# Fitting a nanobody to the helicase loader DnaB

A protein surface that mixes oily side chains with charged and polar groups poses a chemical problem: a binder must cover the former without stranding the latter away from water. This site on DnaB, the replicative DNA helicase loader from Bacillales, presents such a mixture across helices and loops.

Target sequence: MLNLLNDPDFMQKCETVSPLDMVKYLTGGNIRGLEKIALGALANRKQLPPNVVNVLIVYFFSTFANKVYDRNDLARLYDYWASNHVYSFGKAQEMTAEDIEKVLAGLK

Starting nanobody: EVQLVESGGGLVQPGGSLTLSCAASGFTLSNNAMAWYRQAPGKKRELVAGILIGGHAAYMDSVKGRFTISRDNAKNSVYLQMNSLRAEDTAVYYCATYSGYVAITFSESDVALWGQGTLVTVSS

This is the structural model for those sequences.
């Protein structure tokens, strides 16, 4: 089974880059107003470590890069992970095993 | 009509190289994660390599360092450069696209569209 979060180069990127740079990487450089709104919603949230936030971004944008999505969904996932105490890279990896569209449907 | 068309397969000696191409028609692949799969005779189809919308490539251990997946969105195409080929690489190679959810594992169950396949035979 292939898993990007087991790739050492990809793991290193999750540990070192900003959320905005991670989104740039996943979208091929495309940052629309929608991405700025979605990331902006996280600006006041301080519960999750930066590397976990990058895993969350990978989880979300591996599906939704360059697509239309609800501008609030990234923040919903953030709060869901925070409520589940997702405070380590390993726990974040476990959270990404679930189908993101099913997770999001359950949060509305 | 929406389709994926592979080309570039053929007979090659061990240690040789081939480049597979996959052209999309009827849709723009730039908004889709893509993958190459292969199926050897008598075996289940298996993932070879995947590539995200933004161009991040990932590989199964059996091909890492020998194969390179790439995409050219201007040509609406995905490629697989295969170097240092071995007999065990003999298979029908399939191009695949995902629509909607793309797990970070490139699960076969999430594939939305398959190409017809192109045969690669590695034999002395």
């Amino acid at each position: 089974m292939l898993n990007l979060l087991n790739d050492p180069d990809f793991m290193q990127k999750c540990e070192t880059v900003s959320p905005l740079d991670m989104v740039k990487y996943l979208t091929g450089g495309n940052i629309r107003g929608l991405e700025k709104i979605a990331l902006g919603a996280l600006a006041n949230r301080k519960q999750l470590p930066p590397n976990v936030v990058n895993v969350l971004i990978v989880y979300f944008f591996s599906t939704f890069a360059n697509k239309v999505y609800d501008r609030n969904d990234l923040a919903r996932l953030y709060d869901y992970w925070a409520s589940n105490h997702v405070y380590s890279f390993g726990k974040a990896q476990e959270m990404t095993a679930e189908d993101i569209e099913k997770v999001l449907a359950g949060l509305k | 009509e929406v389709q994926l068309v592979e080309s570039g397969g053929g007979l090659v000696q061990p240690g040789g190289s081939l480049t597979l191409s996959c052209a999309a028609s009827g849709f723009t692949l730039s908004n889709n994660a893509m993958a190459w799969y292969r199926q050897a005779p008598g075996k289940k189809r298996e993932l070879v390599a995947g590539i995200l919308i933004g161009g991040h490539a990932a590989y199964m251990d059996s091909v890492k360092g020998r194969f390179t997946i790439s995409r050219d969105n201007a040509k609406n195409s995905v490629y697989l450069q295969m170097n240092s080929l071995r007999a065990e690489d003999t298979a029908v190679y399939y191009c695949a696209t995902y629509s909607g959810y793309v797990a970070i594992t490139f699960s076969e169950s999430d594939v939305a569209l398959w190409g017809q396949g192109t045969l690669v035979t590695v034999s002395s």

All structures and binding changes described here come from computation, not laboratory measurement. Residues are numbered sequentially along each chain, rather than by an antibody scheme. Each round makes its swaps in the running best, initially the starting nanobody.

## Round 1: I104W

Binder I104, in CDR3, rests against target V58 and S62 and shares a backbone hydrogen bond with target L4. With tryptophan there, the predicted hold on the target is looser. No reliable bound arrangement emerges, but the indole may be too bulky for this spot. The swap is dropped.

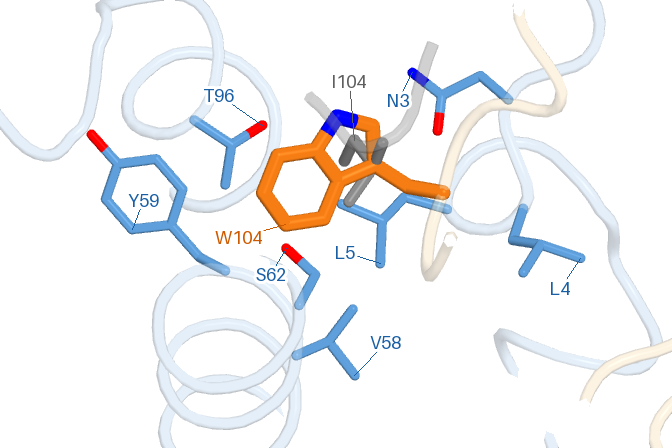
I104W, with the old side chain gray, the new one orange, and target residues including L4, V58 and S62 blue. These views use one predicted model apiece and draw its polar contacts as dashes; the text counts only contacts that most of the models share.

## Round 2: F106S

Binder F106 lies against target L2 and L4. The predicted affinity conferred by F106S trails that of the running best. The variant cannot be placed with confidence; a small hydroxyl side chain is probably a poor substitute for a ring covering leucines. Phenylalanine stays.

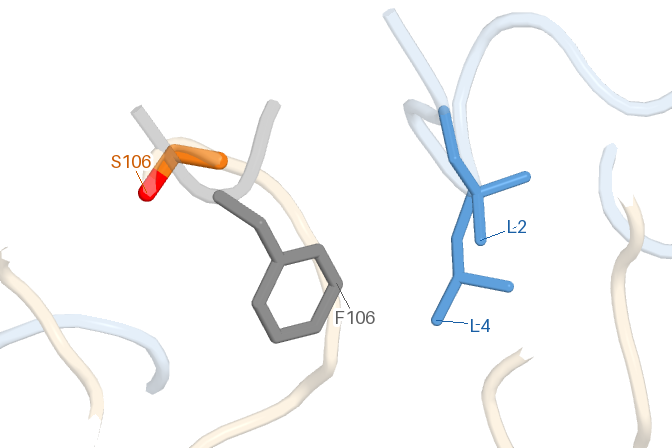
F106S beside target L2 and L4.

## Round 3: G54Y and I104S

Binder G54, in CDR2, grazes target Y25, L26 and G28, while I104 meets target L4, V58 and S62. Following these swaps, predicted affinity decreases, and the binding geometry is uncertain. Tyrosine may crowd a close approach, or serine may give up nonpolar contact. Neither is kept.

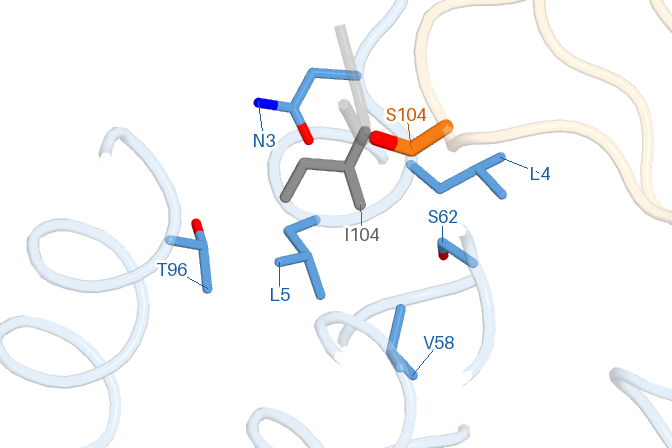
I104S among target L4, L5, V58 and S62.

## Round 4: A58S and Y101K

Binder A58 touches target L2, whereas Y101 has no consistent partner. The expected effect of the swaps is that binding gets weaker. The new contacts are unresolved. A hydroxyl beside leucine could be costly, but so could the added charge, and both swaps are discarded.

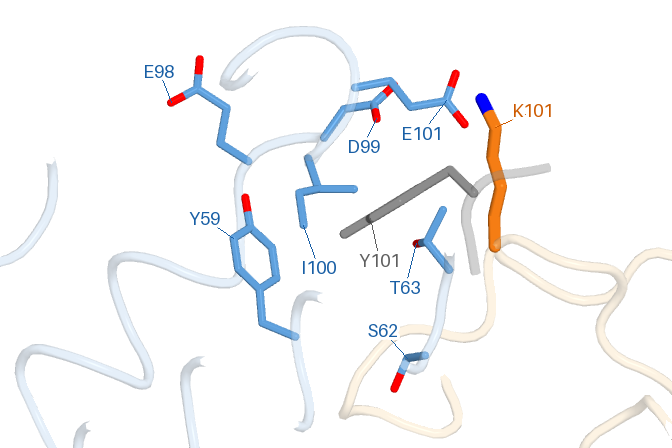
Y101K with target Y59, S62, E98, D99 and E101.

## Round 5: A58L

Binder A58 offers target L2 only a methyl group. Swapping it for leucine is predicted to improve affinity.

L58 reaches target L2, L4 and D7. Elsewhere, binder Y101 gains contact with target T27, and binder F106 eases away from target L2. The longer hydrocarbon probably fills space beside the target's leucines that alanine leaves open. This variant becomes the running best.

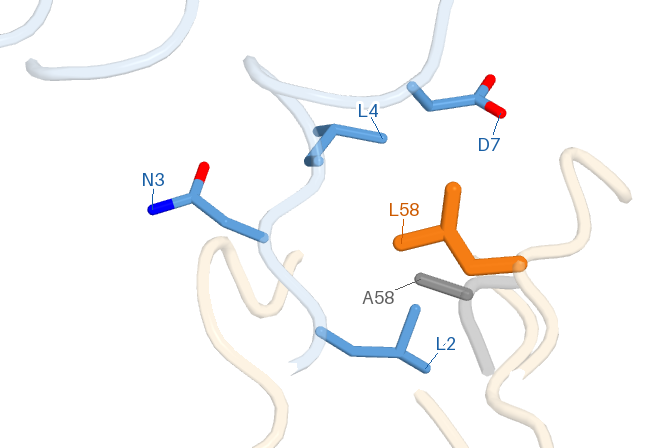
A58L beside target L2, N3, L4 and D7.

## Round 6: L58D and I104L

Binder L58 contacts target L2, L4 and D7, and the I104 side chain now meets target L5, V58 and S62. With both swapped, computed affinity falls sharply, and no dependable complex results. Aspartate plausibly suits neither the leucines nor the acidic D7, although altered branching at position 104 may also matter. The pair is rejected.

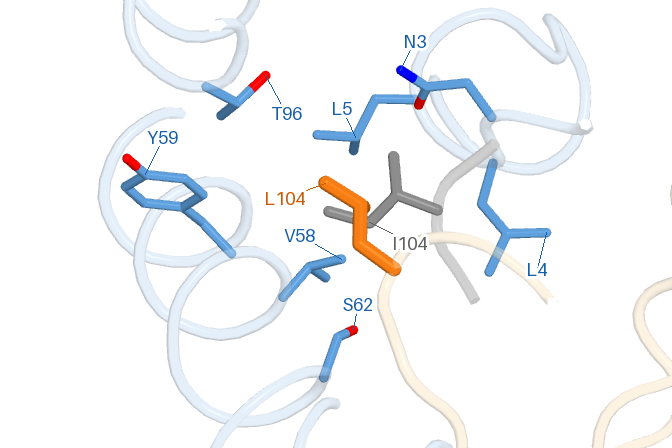
I104L among target L4, L5, V58 and S62.

## Round 7: I104Y

Tyrosine replaces binder I104, which sits against target L5, V58 and S62. The modelled hold on the target is looser.

Y104 retains those neighbours and the backbone bond to target L4, adding packing against L4 and a hydrogen bond to the backbone of target T96. These contacts do not explain the loss, though a ring may fit less comfortably than a compact aliphatic chain. Isoleucine stays.

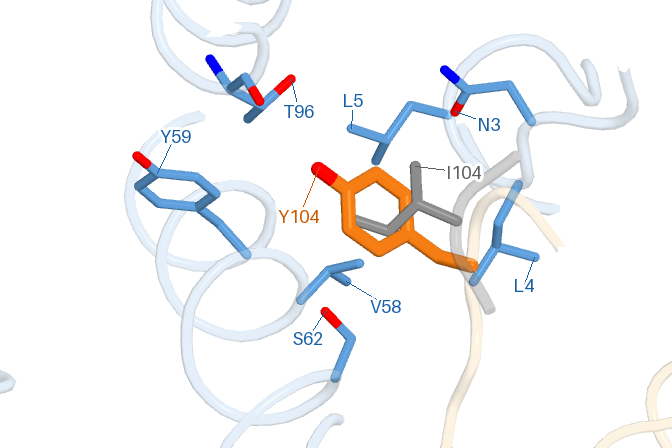
I104Y with target L4, L5, V58, S62 and T96.

## Round 8: L58R and V102F

Binder L58 covers target L2, L4 and D7, while V102 touches target L26 and S62. The predicted affinity of the double swap trails far behind that of the running best, with no trustworthy placement. Arginine may bring unwelcome charge to the leucines despite the nearby aspartate, or phenylalanine may overfill valine's space. Both are dropped.

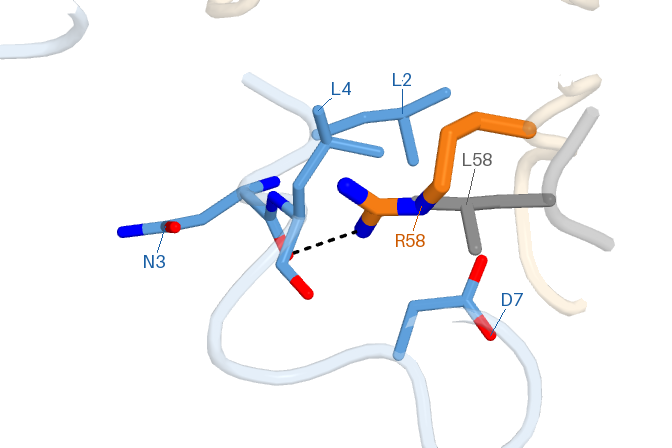
L58R beside target L2, N3, L4 and D7.

## Round 9: H56M and Y59L

Binder H56 hydrogen-bonds to target D7 and Y25 and lies against D9, F10 and Y25. Binder Y59 only brushes target L2. Following the swaps, predicted affinity decreases.

The nanobody shifts. M56 touches target L4, Y25 and L26 without hydrogen bonding, and L59 has no lasting contact. Binder L52 leaves target L4, while binder Y101 trades target T27 and A65 for D99 and I100. Losing histidine's polar anchoring could explain the movement, but Y59L may contribute. Neither swap is retained.

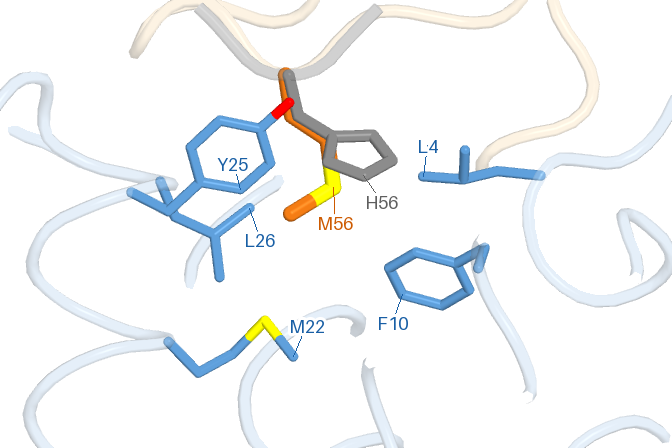
H56M with target L4, F10, Y25 and L26, the old binder superimposed on the new pose.

## Round 10: L52Q and I104W

Binder L52 leans on target L4, and I104 on target L5, V58 and S62. The expected effect of these swaps is that binding gets much weaker. No clear binding mode remains. Tryptophan has already fared poorly alone, and glutamine may add the cost of an amide beside leucine. The running best stands.

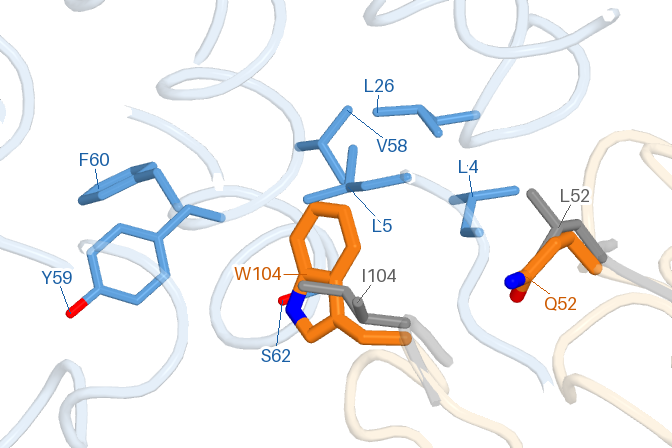
I104W and L52Q with target L4, L5, L26, V58 and S62, the variant superimposed on the earlier design's pose.

## Round 11: L58Q and Y59F

Binder L58 meets target L2, L4 and D7, while Y59 skims L2. This pair of swaps is predicted to weaken affinity greatly, and the contacts cannot be assigned. Glutamine is neutral, so polarity even without charge may be unfavorable at position 58, although the loss of the Y59 hydroxyl is not tested separately. Both are set aside.

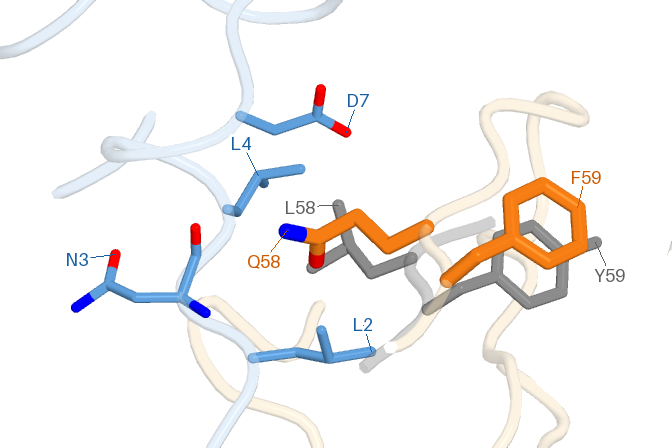
L58Q and Y59F with target L2, N3, L4 and D7.

## Round 12: I53V and S99K

Binder I53 rests on target T27, and S99 lightly touches target N66. With these swaps, computed affinity rises sharply.

V53 and K99 keep much the same contacts, but binder G54 gains a backbone hydrogen bond with target L26. The smaller valine may let CDR2 settle closer, and lysine may complement the target's overall negative charge. Their contributions cannot be separated, and both join L58 in the running best.

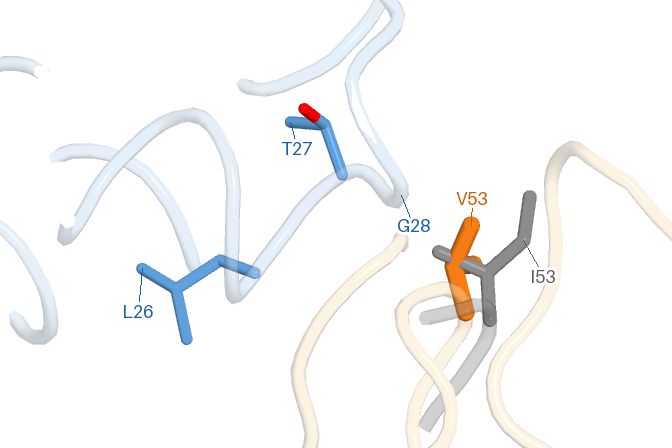
I53V beside target L26, T27 and G28.

## Round 13: H56F and F106Y

Binder H56 touches target L4, D9, F10 and Y25 and hydrogen-bonds to D7 and Y25. Binder F106 now only grazes target L2. After the swaps, the predicted hold is looser.

Y106 forms a backbone hydrogen bond with target L2. F56 keeps histidine's neighbours but lacks its hydrogen bonds. Binder V53 also loses target T27, and G54 its bond to target L26. The nonpolar ring may seat CDR2 less well. The pair is dropped.

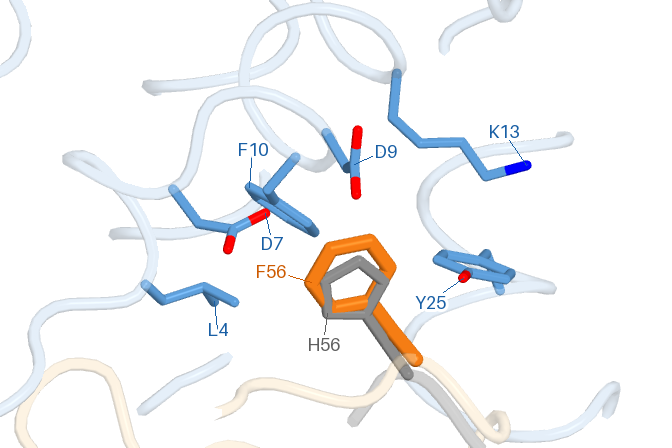
H56F among target L4, D7, D9, F10 and Y25.

## Round 14: H56Y and Y101E

Binder H56 bridges target D7 and Y25, while Y101 lies against target T27, A65 and N66 and hydrogen-bonds to target N30. The affinity predicted for these swaps falls far short of that of the running best.

Y56 bonds to target D7 and the F10 backbone, but not to Y25, and E101 retains only target T27. Binder G54 loses its bond to target L26, and binder M60 its contact with target L2. Both a displaced CDR2 and lost aromatic coverage at position 101 could be responsible. Neither swap is kept.

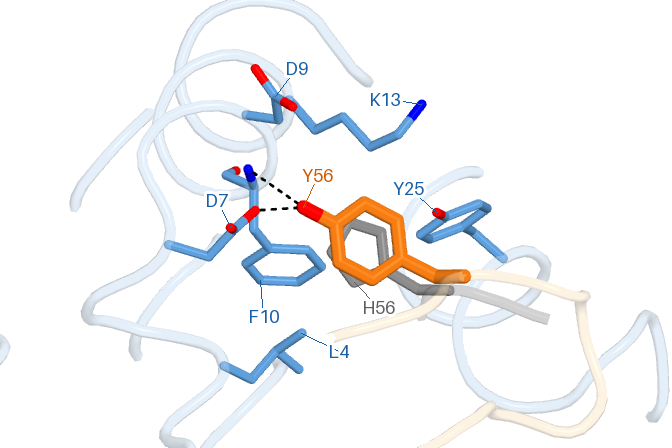
H56Y among target L4, D7, F10 and Y25.

## Round 15: T105V and F106Y

Binder T105 makes only glancing contact with target L2 and N3, as F106 does with L2. Swapping both is predicted to improve affinity.

V105 meets target M1, while Y106 lies against target L2 and shares a backbone hydrogen bond with it. Exchanging threonine's hydroxyl for a methyl plausibly suits methionine. The backbone bond also appears in round 13, suggesting that tyrosine helps position the loop, but neither swap is tested alone. Both enter the running best.

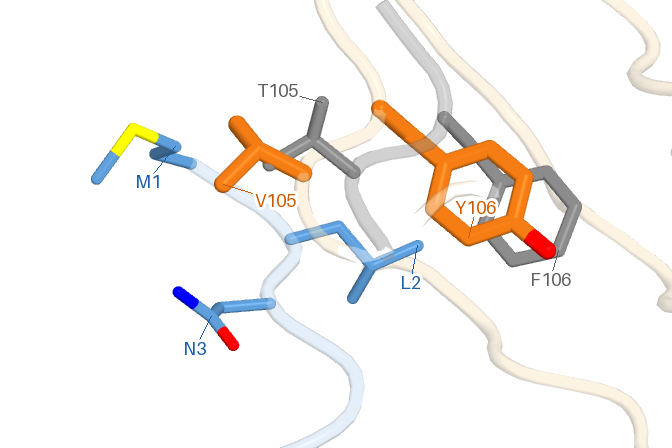
T105V and F106Y beside target M1, L2 and N3.

## Round 16: N31R and L58D

Binder N31, in CDR1, just reaches target N66, and L58 covers target L2, L4 and D7. With these swaps, modelled affinity falls steeply.

R31 hydrogen-bonds to target N66 and the A65 backbone, but presses against the positively charged target R32. D58 keeps target L2, loses L4 and sits near the negatively charged D7. Binder K99 gains a bond to target N66 and V105 a contact with target N3, while H56 loses target D9 and Y101 loses target N66. Like-charge repulsion and lost leucine packing probably outweigh the gains, and the pair is rejected.

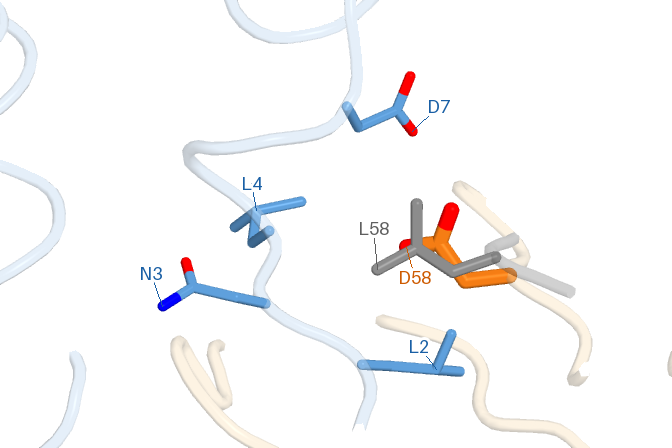
L58D beside target L2, N3, L4 and D7.

## The design with I53V, A58L, S99K, T105V and F106Y

The best design overall comes from round 15 and is predicted to bind far more strongly than the start.

Its sequence: EVQLVESGGGLVQPGGSLTLSCAASGFTLSNNAMAWYRQAPGKKRELVAGILVGGHALYMDSVKGRFTISRDNAKNSVYLQMNSLRAEDTAVYYCATYKGYVAIVYSESDVALWGQGTLVTVSS

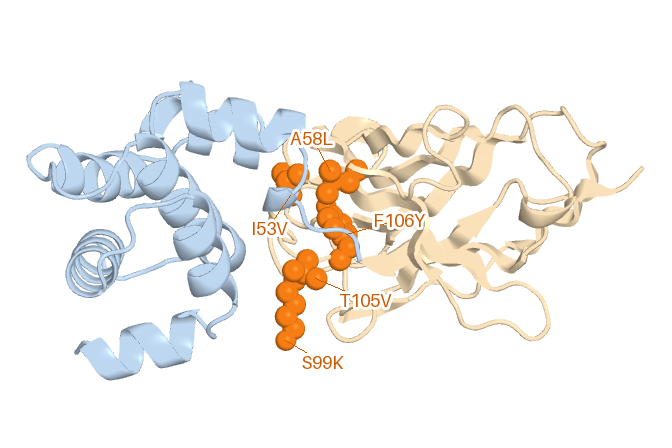
The whole final complex, with the target pale blue, the binder pale orange and side chains that differ from the start as orange spheres.

## What this target wants from a binder

The predictions favor nonpolar cover for the target's N-terminal M1, L2, L4 and L5, supplied by binder L47, L52, L58, M60, I104, V105 and Y106. Single swaps give the clearest evidence: leucine over alanine at 58, isoleucine over large aromatics at 104, and a ring over serine at 106.

Around this patch, the favored design has histidine at 56 to bond with target D7 and Y25, and glycine at 54 against the backbone of target L26. Binder Y101 covers target T27, A65 and N66, while V102 meets target L26 and S62. V53 with K99, and V105 with Y106, are supported as pairs.

The predictions disfavor variants that put polar or charged groups against the target's leucines, replace binder H56, or set like charges beside target D7 and R32, although most of that evidence comes from paired swaps.